# Editing a nanobody against a phage XkdN-like protein

The target is a phage XkdN-like protein from Psychrobacter.

Target sequence: MKKIETKGVLDKAAILAFASNSALKVEKIELSEMGGEVYIKELTAGEREALEKQMQSQTDKNAVRATVFVHSVCNADGELMFNVEDIEAIKQLPSRPVIKVFNRSNEINGITPEQVDTAEKNS

Starting nanobody, numbered sequentially along the chain: DVQLQESGGGLVQAGGSLRLSCAASGSILSMDIIGWWRQAPGKEREFVARILFRGWILLADSVKGRFTISIDSAENTLALQMNRLKPEDTAVYYCFASDDGEYWGQGTQVTVSS

Computed backbone of the complex, before any changes:
Amino acid sequence: MKKIETKGVLDKAAILAFASNSALKVEKIELSEMGGEVYIKELTAGEREALEKQMQSQTDKNAVRATVFVHSVCNADGELMFNVEDIEAIKQLPSRPVIKVFNRSNEINGITPEQVDTAEKNS
Amino acid sequence: DVQLQESGGGLVQAGGSLRLSCAASGSILSMDIIGWWRQAPGKEREFVARILFRGWILLADSVKGRFTISIDSAENTLALQMNRLKPEDTAVYYCFASDDGEYWGQGTQVTVSS
Repeated sequence: MKKIETKGVLDKAAILAFASNSALKVEKIELSEMGGEVYIKELTAGEREALEKQMQSQTDKNAVRATVFVHSVCNADGELMFNVEDIEAIKQLPSRPVIKVFNRSNEINGITPEQVDTAEKNS
Repeated sequence: DVQLQESGGGLVQAGGSLRLSCAASGSILSMDIIGWWRQAPGKEREFVARILFRGWILLADSVKGRFTISIDSAENTLALQMNRLKPEDTAVYYCFASDDGEYWGQGTQVTVSS
């Protein structure tokens, strides 16, 4: 197949086909305190909205982290291993692996400090 | 230990704008969770907008596209820009921050007239 790189305007069919091709990232990470590895996934737009709705009123940072955990941790095929009923159990895990999953999920999903500071000076 | 003081509330016509500020006695950038909740008469306090872990911005569905949350690190303040205000936005707005403790402001009244 000849190399043709185009950055043309995507049409409807191309955009919708992207969802069918499983282009979302699934990344293996080591949870050494638990003696093993898990996978975490990039969220679809719909999955991210569901996550945000579930945690939107939580003031408990451990609940926030556990909520991200159950929405992110998956098998190698990208199928989630947990659901909302597991959040309380995840809150009982050692904090370090839960925080590691939380931080890496944020990085994968492009959740970065953006427009939170309107008065940056001399930095 | 951290004291929060809201300002910027008032009476505004529907479709208008207000900007709320929250001044903190401690560093706002050190907070794990910081944001705005509101309480209308006869209703429970509800989430409006927050910043998680210095970067994850969340907005309630009812205010998405109309409200913007931001931090002014030079002034050590949290801001809520409220545009296209509706009568249902009428409430007392509370600043909230959390690190190892949880801190609430006293609230500022926002009244949106039709």

All structures and binding changes here are computed predictions, not measurements.

## Design 1: D to E at position 32, R to Y at 54, I to L at 57

The binder's D32, in CDR1, forms a salt bridge with target K61. In CDR2, R54 grazes target P113 and V116, and I57 grazes target E114. Do these edits enhance predicted binding?

Result: No, it is diminished, and the starting design stays. The variant cannot be placed reliably, so its contacts offer no explanation.

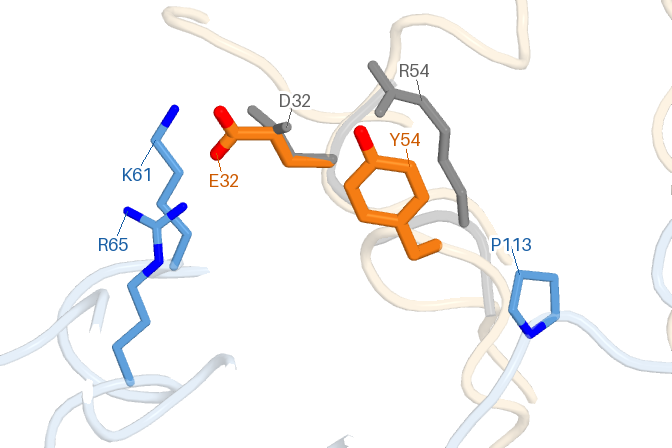
R to Y at 54 and D to E at 32, overlaid on the earlier pose near target K61, R65 and P113, with old side chains gray, new ones orange and target residues blue. Only one of the repeated predictions is pictured each time, with dashes for its possible hydrogen bonds; a bond that most other predictions lack is treated as absent in the text.

## Design 2: G to R at position 55, L to S at 58

In CDR2, G55 brushes target T112, P113 and V116, while L58 rests against target E52 and M55. Is the variant predicted to at least match the best design so far?

Result: Yes, it surpasses it, and both edits carry forward. R55 lies against target P113 and makes a backbone hydrogen bond with E114, while S58 hydrogen-bonds to target E52. These bonds may outweigh the one that binder W56 loses to E52.

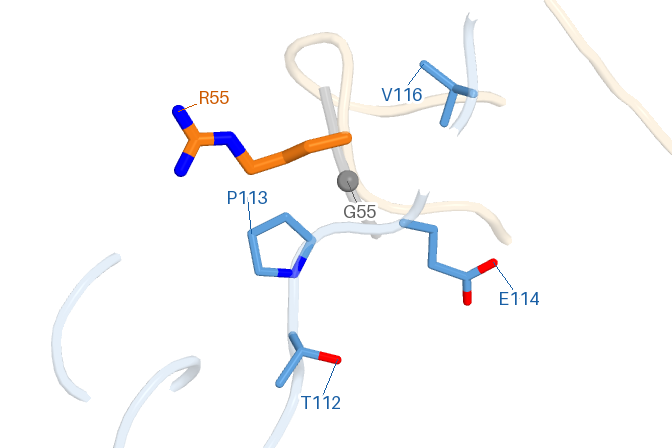
G to R at 55, with target T112, P113, E114 and V116.

## Design 3: W to G at position 56, S to L at 58

W56, in CDR2, lies against target F102, N106, I111 and T112. S58 hydrogen-bonds to target E52. Is this pair a predicted upgrade?

Result: No, a large downgrade with no dependable pose, so design 2 stays. Leucine at 58 worked in the starting design, which makes the missing tryptophan ring the likelier cause.

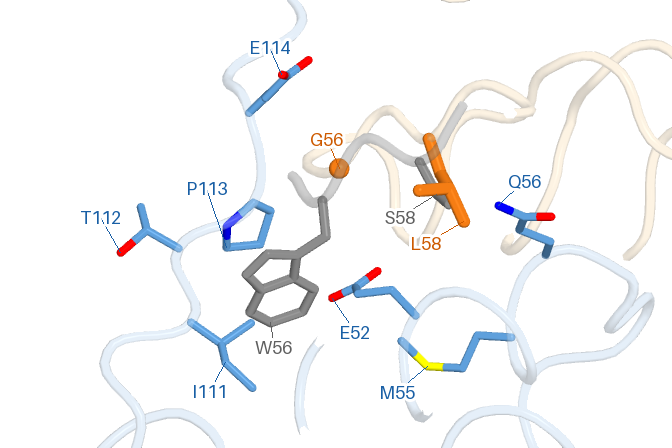
W to G at 56 and S to L at 58, with target E52, M55, I111 and T112.

## Design 4: L to S at position 59

L59, in CDR2, only skims target Q56. What happens to predicted binding with serine here?

Result: It increases, and S59 carries forward. Its backbone hydrogen-bonds to target Q56. That bond needs no particular side chain, so the contacts do not explain why serine helps.

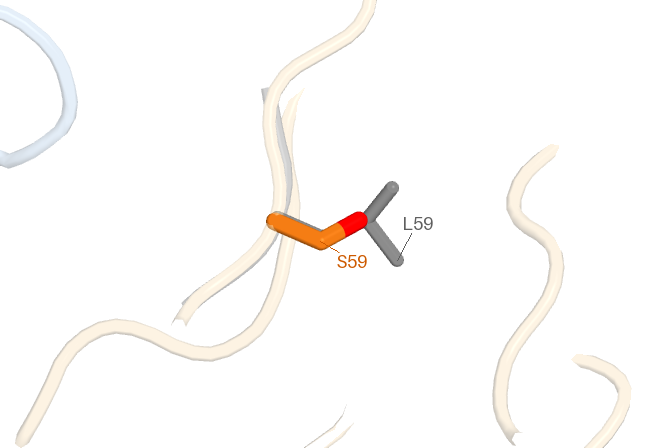
L to S at 59, with no target residue close enough to draw.

## Design 5: F to S at position 53, F to Y at 96

F53, in CDR2, sits against target K61, R65 and F102. F96, in CDR3, touches target T59. Gain, loss or no change in predicted binding?

Result: A large loss, leaving the pose uncertain, and design 4 stays. Serine probably cannot cover target F102 and the hydrocarbon stems of K61 and R65, though the hydroxyl added at 96 could also matter.

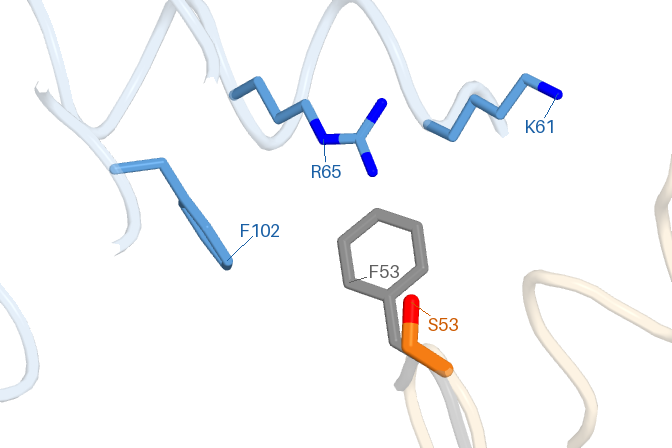
F to S at 53, overlaid on the earlier pose near target K61, R65 and F102.

## Design 6: L to D at position 52, F to L at 53, S to L at 58

In CDR2, L52 contacts target V64 and F102, and F53 contacts target K61, R65 and F102. S58 hydrogen-bonds to target E52 and Q56. Is the variant predicted to bind more tightly?

Result: Yes, more tightly, and all three edits carry forward. The pose shifts: D52 meets target M55 and V64, L53 meets K61, V64 and F102, and L58 meets E52, M55 and Q56. Binder R50 gains hydrogen bonds to the backbone of target M55 and Q56, while binder D32 loses its salt bridge. The leucines may suit the nonpolar parts of these helices, but no edit is isolated.

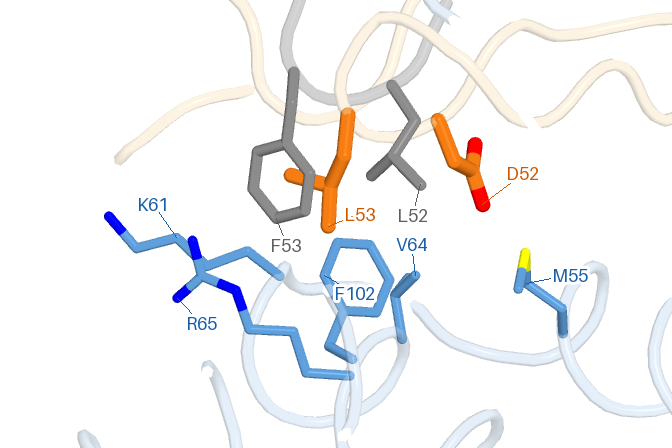
F to L at 53 and L to D at 52, with target M55, K61, V64 and F102.

## Design 7: S to L at position 59

S59 now makes only glancing contact with target Q56. Does restoring leucine enhance predicted binding?

Result: No, it is essentially unaltered, and design 6 stays. L59 also makes a backbone hydrogen bond to target Q56, suggesting that the side chain matters little in this pose.

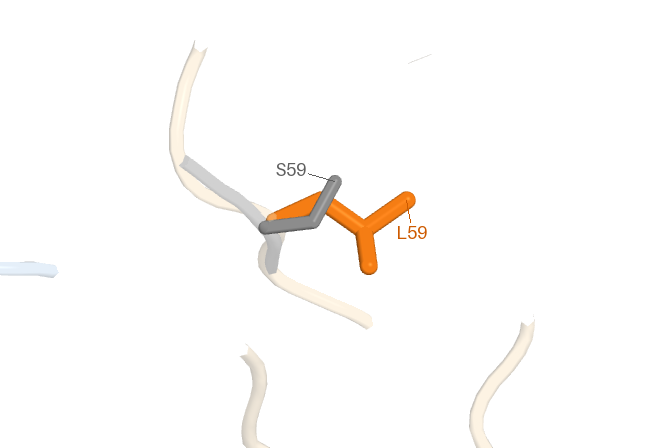
S to L at 59, with no target residue close enough to draw.

## Design 8: R to N at position 50, R to M at 54, W to M at 56

R50, in CDR2, hydrogen-bonds to the backbone of target M55, Q56 and Q58. R54 grazes target P113 and V116. W56 nestles among target L51, E52, M55, V68, F102 and I111 and hydrogen-bonds to N106. Does the variant reach the predicted level of the best design so far?

Result: No, it falls far short and has no trustworthy pose. Design 6 stays. Asparagine probably lacks arginine's reach, and methionine offers neither tryptophan's broad ring nor its hydrogen-bond donor.

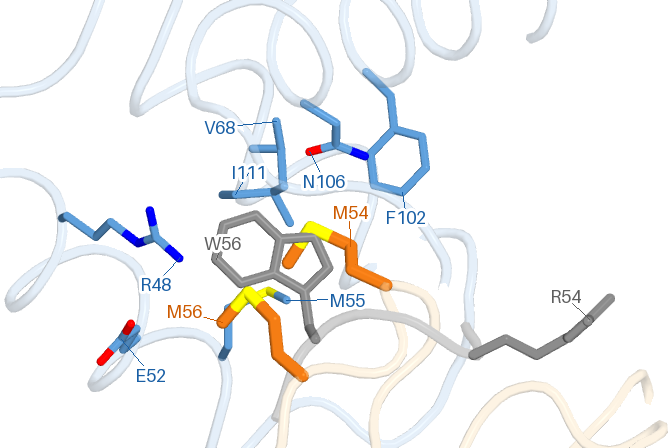
W to M at 56 and R to M at 54, with target M55, V68, F102, N106 and I111.

## Design 9: I to F at position 33

I33, in CDR1, rests against target T59. Is phenylalanine a predicted upgrade?

Result: No, a large downgrade, so design 6 stays. The variant cannot be positioned with confidence. The larger ring may fit poorly with the rest of this particular binder.

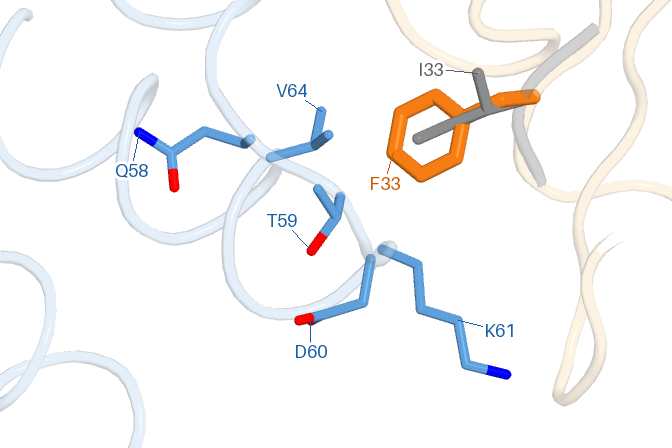
I to F at 33, overlaid on the earlier pose near target T59, D60, K61 and V64.

## Design 10: I to E at position 51, R to H at 55, S to A at 59

In CDR2, I51 touches target V116, R55 lies along target I111, T112 and P113, and S59 skims target Q56. What happens to predicted binding?

Result: It decreases sharply, and design 6 stays. E51 has no stable target contact, H55 meets target F102, N106, I111 and P113, and A59 makes a backbone hydrogen bond to Q56. Binder framework residues I71 and S73 lose hydrogen bonds to target V116 and D117. A charge beside nonpolar V116 plausibly loosens this stretch.

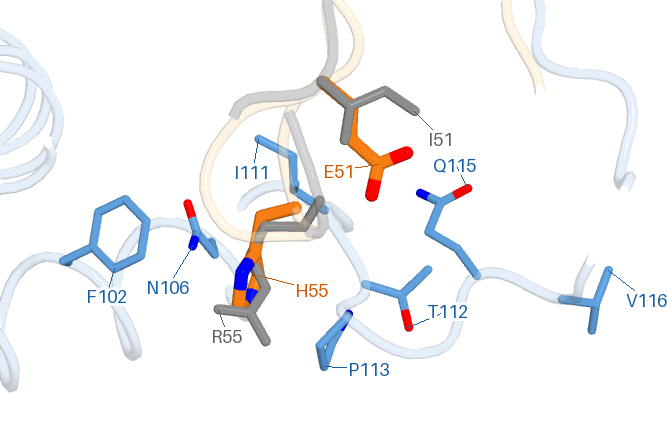
R to H at 55 and I to E at 51, with target F102, I111, P113 and V116.

## Design 11: R to M at position 50, R to N at 55, W to V at 56

R50 bonds to the target backbone, R55 lies along target I111 to P113, and W56 sits among target M55, F102 and their neighbours. Gain, loss or no change in predicted binding?

Result: A large loss, without a reliable pose, and design 6 stays. Methionine cannot supply arginine's hydrogen bonds, and valine is much smaller than tryptophan. Either could account for the loss.

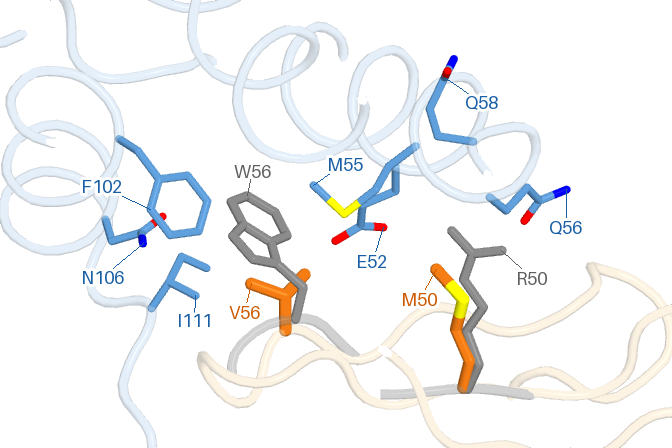
W to V at 56 and R to M at 50, overlaid on the earlier pose near target M55, Q56, Q58 and F102.

## Design 12: I to F at position 33, S to L at 59

I33 touches target T59, and S59 brushes target Q56. Is this combination predicted to bind more tightly?

Result: No, far less tightly, and design 6 stays. The pose is again uncertain. L59 alone was neutral, so F33 is the likely cause, as in design 9.

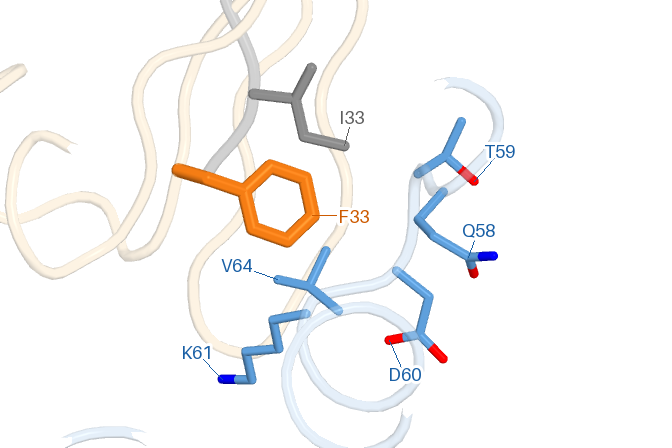
I to F at 33, with target T59, D60, K61 and V64.

## Design 13: I to F at position 33, R to T at 55, S to E at 98

I33 touches target T59, and R55 lies along target I111 to P113. S98, in CDR3, grazes target T59. Do these edits enhance predicted binding?

Result: Yes, it is enhanced, and all three carry forward. F33 meets target D60, K61 and V64, T55 keeps the contacts R55 had, and E98 still only grazes T59. Binder D32 regains its salt bridge to target K61, while binder D61 loses its bridge to target K53. Since F33 alone was unfavorable, T55, E98 or both may let its ring settle, though the contacts do not show how.

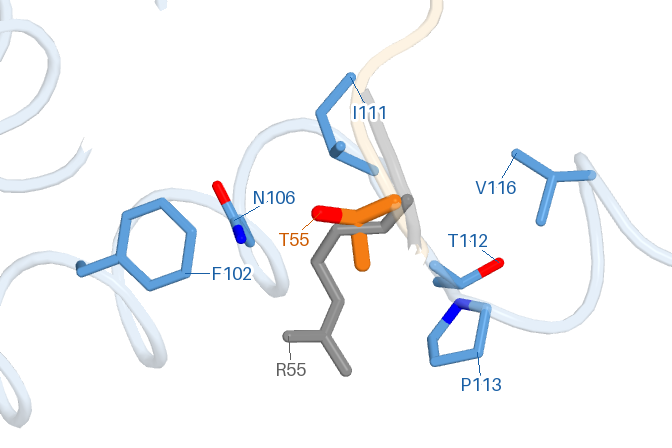
R to T at 55, with target I111, T112 and P113.

## Design 14: D to Q at position 32, W to K at 56, I to V at 57

D32 pairs with target K61, W56 sits in its largely nonpolar site, and I57 touches target V116. Is the variant predicted to at least equal the best design so far?

Result: No, it falls far short, with no credible pose. Design 13 stays. Glutamine cannot form a salt bridge, and lysine would bring a charge among nonpolar side chains, so both are plausible causes.

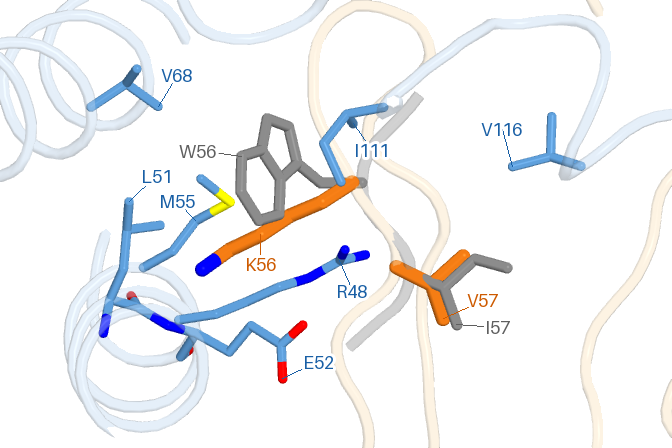
W to K at 56 and I to V at 57, overlaid on the earlier pose near target L51, M55, V68, I111 and V116.

## Design 15: D to I at position 52, L to G at 53, T to V at 55

D52 touches target M55, L53 covers target K61, V64 and F102, and T55 lies along target I111 to P113. Is this set a predicted upgrade?

Result: No, a large downgrade, and design 13 stays. The pose shifts, with I52 meeting target M55, V64 and F102, V55 meeting N106, G110 and I111, and G53 only brushing F102 and N106. The binder loses D32's salt bridge and R50's hydrogen bond to target Q56. Removing the side chain at 53 may be what unsettles it.

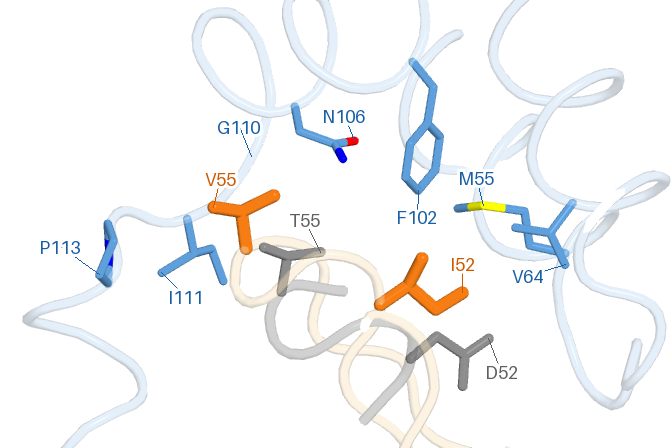
T to V at 55 and D to I at 52, with target M55, V64, F102 and I111.

## Design 16: F to I at position 33, T to R at 55, S to L at 59

F33 contacts target D60, K61 and V64, T55 lies along target I111 to P113, and S59 skims target Q56. What happens to predicted binding with these reversions?

Result: It decreases sharply, and design 13 stays. I33 only grazes target T59 and D60, R55 meets N106 and I111 to P113, and L59 still skims Q56. Binder L53 loses contact with target K61. E98 remains, suggesting that design 13's gain depends on F33, T55 or both.

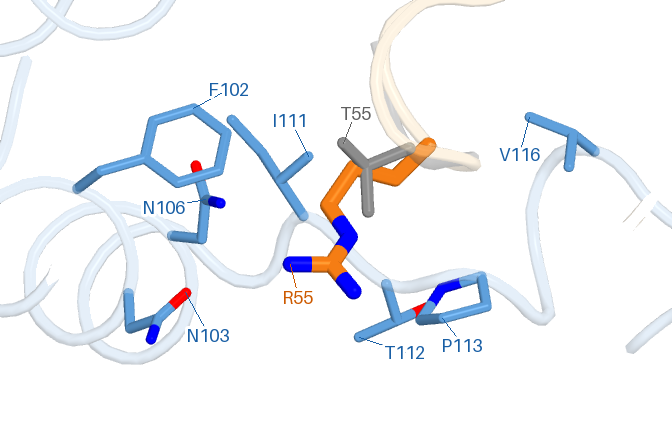
T to R at 55, with target N106, I111, T112 and P113.

## The final design

Design 13 is the best overall, with a confidently modelled interface and far better predicted binding than the start. It differs from the start at F33, D52, L53, T55, S59 and E98.

Final sequence: DVQLQESGGGLVQAGGSLRLSCAASGSILSMDFIGWWRQAPGKEREFVARIDLRTWILSADSVKGRFTISIDSAENTLALQMNRLKPEDTAVYYCFAEDDGEYWGQGTQVTVSS

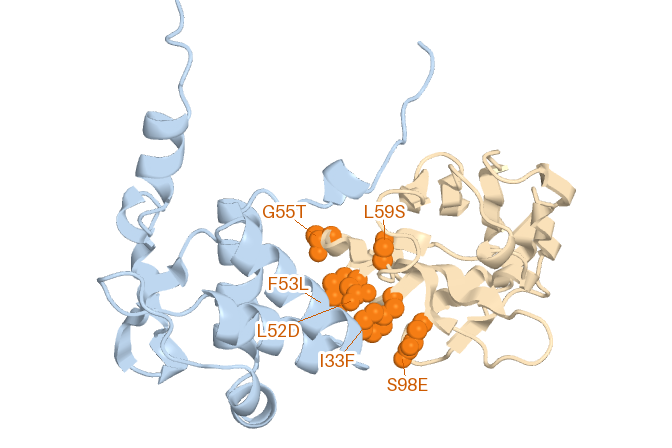
The final complex, with the target pale blue, the binder pale orange and side chains that differ from the start as orange spheres.

## What this target wants from a binder

The predictions favor an interface centred on CDR2. Binder position 56 appears to need tryptophan, whose ring lies among target L51, M55, V68, F102 and I111 and hydrogen-bonds to N106. Position 50 suits arginine, long enough to bond to the backbone of target M55, Q56 and Q58. Every variant replacing either fared far worse, although none changed them alone.

Around this core, the models favor a substantial nonpolar side chain at 53 against target V64 and F102, and isoleucine at 51 against target V116. Binder framework residues I71 and S73 hydrogen-bond to the target's V116 to T118 stretch. In CDR1, aspartate at 32 pairs with target K61, while phenylalanine at 33 is favored only alongside T55 and E98. Positions 58 and 59 accept either leucine or serine, depending on context.

The predictions argue against shrinking 53 to serine or glycine, replacing R50 or W56, putting a charge at 51, or introducing F33 on its own.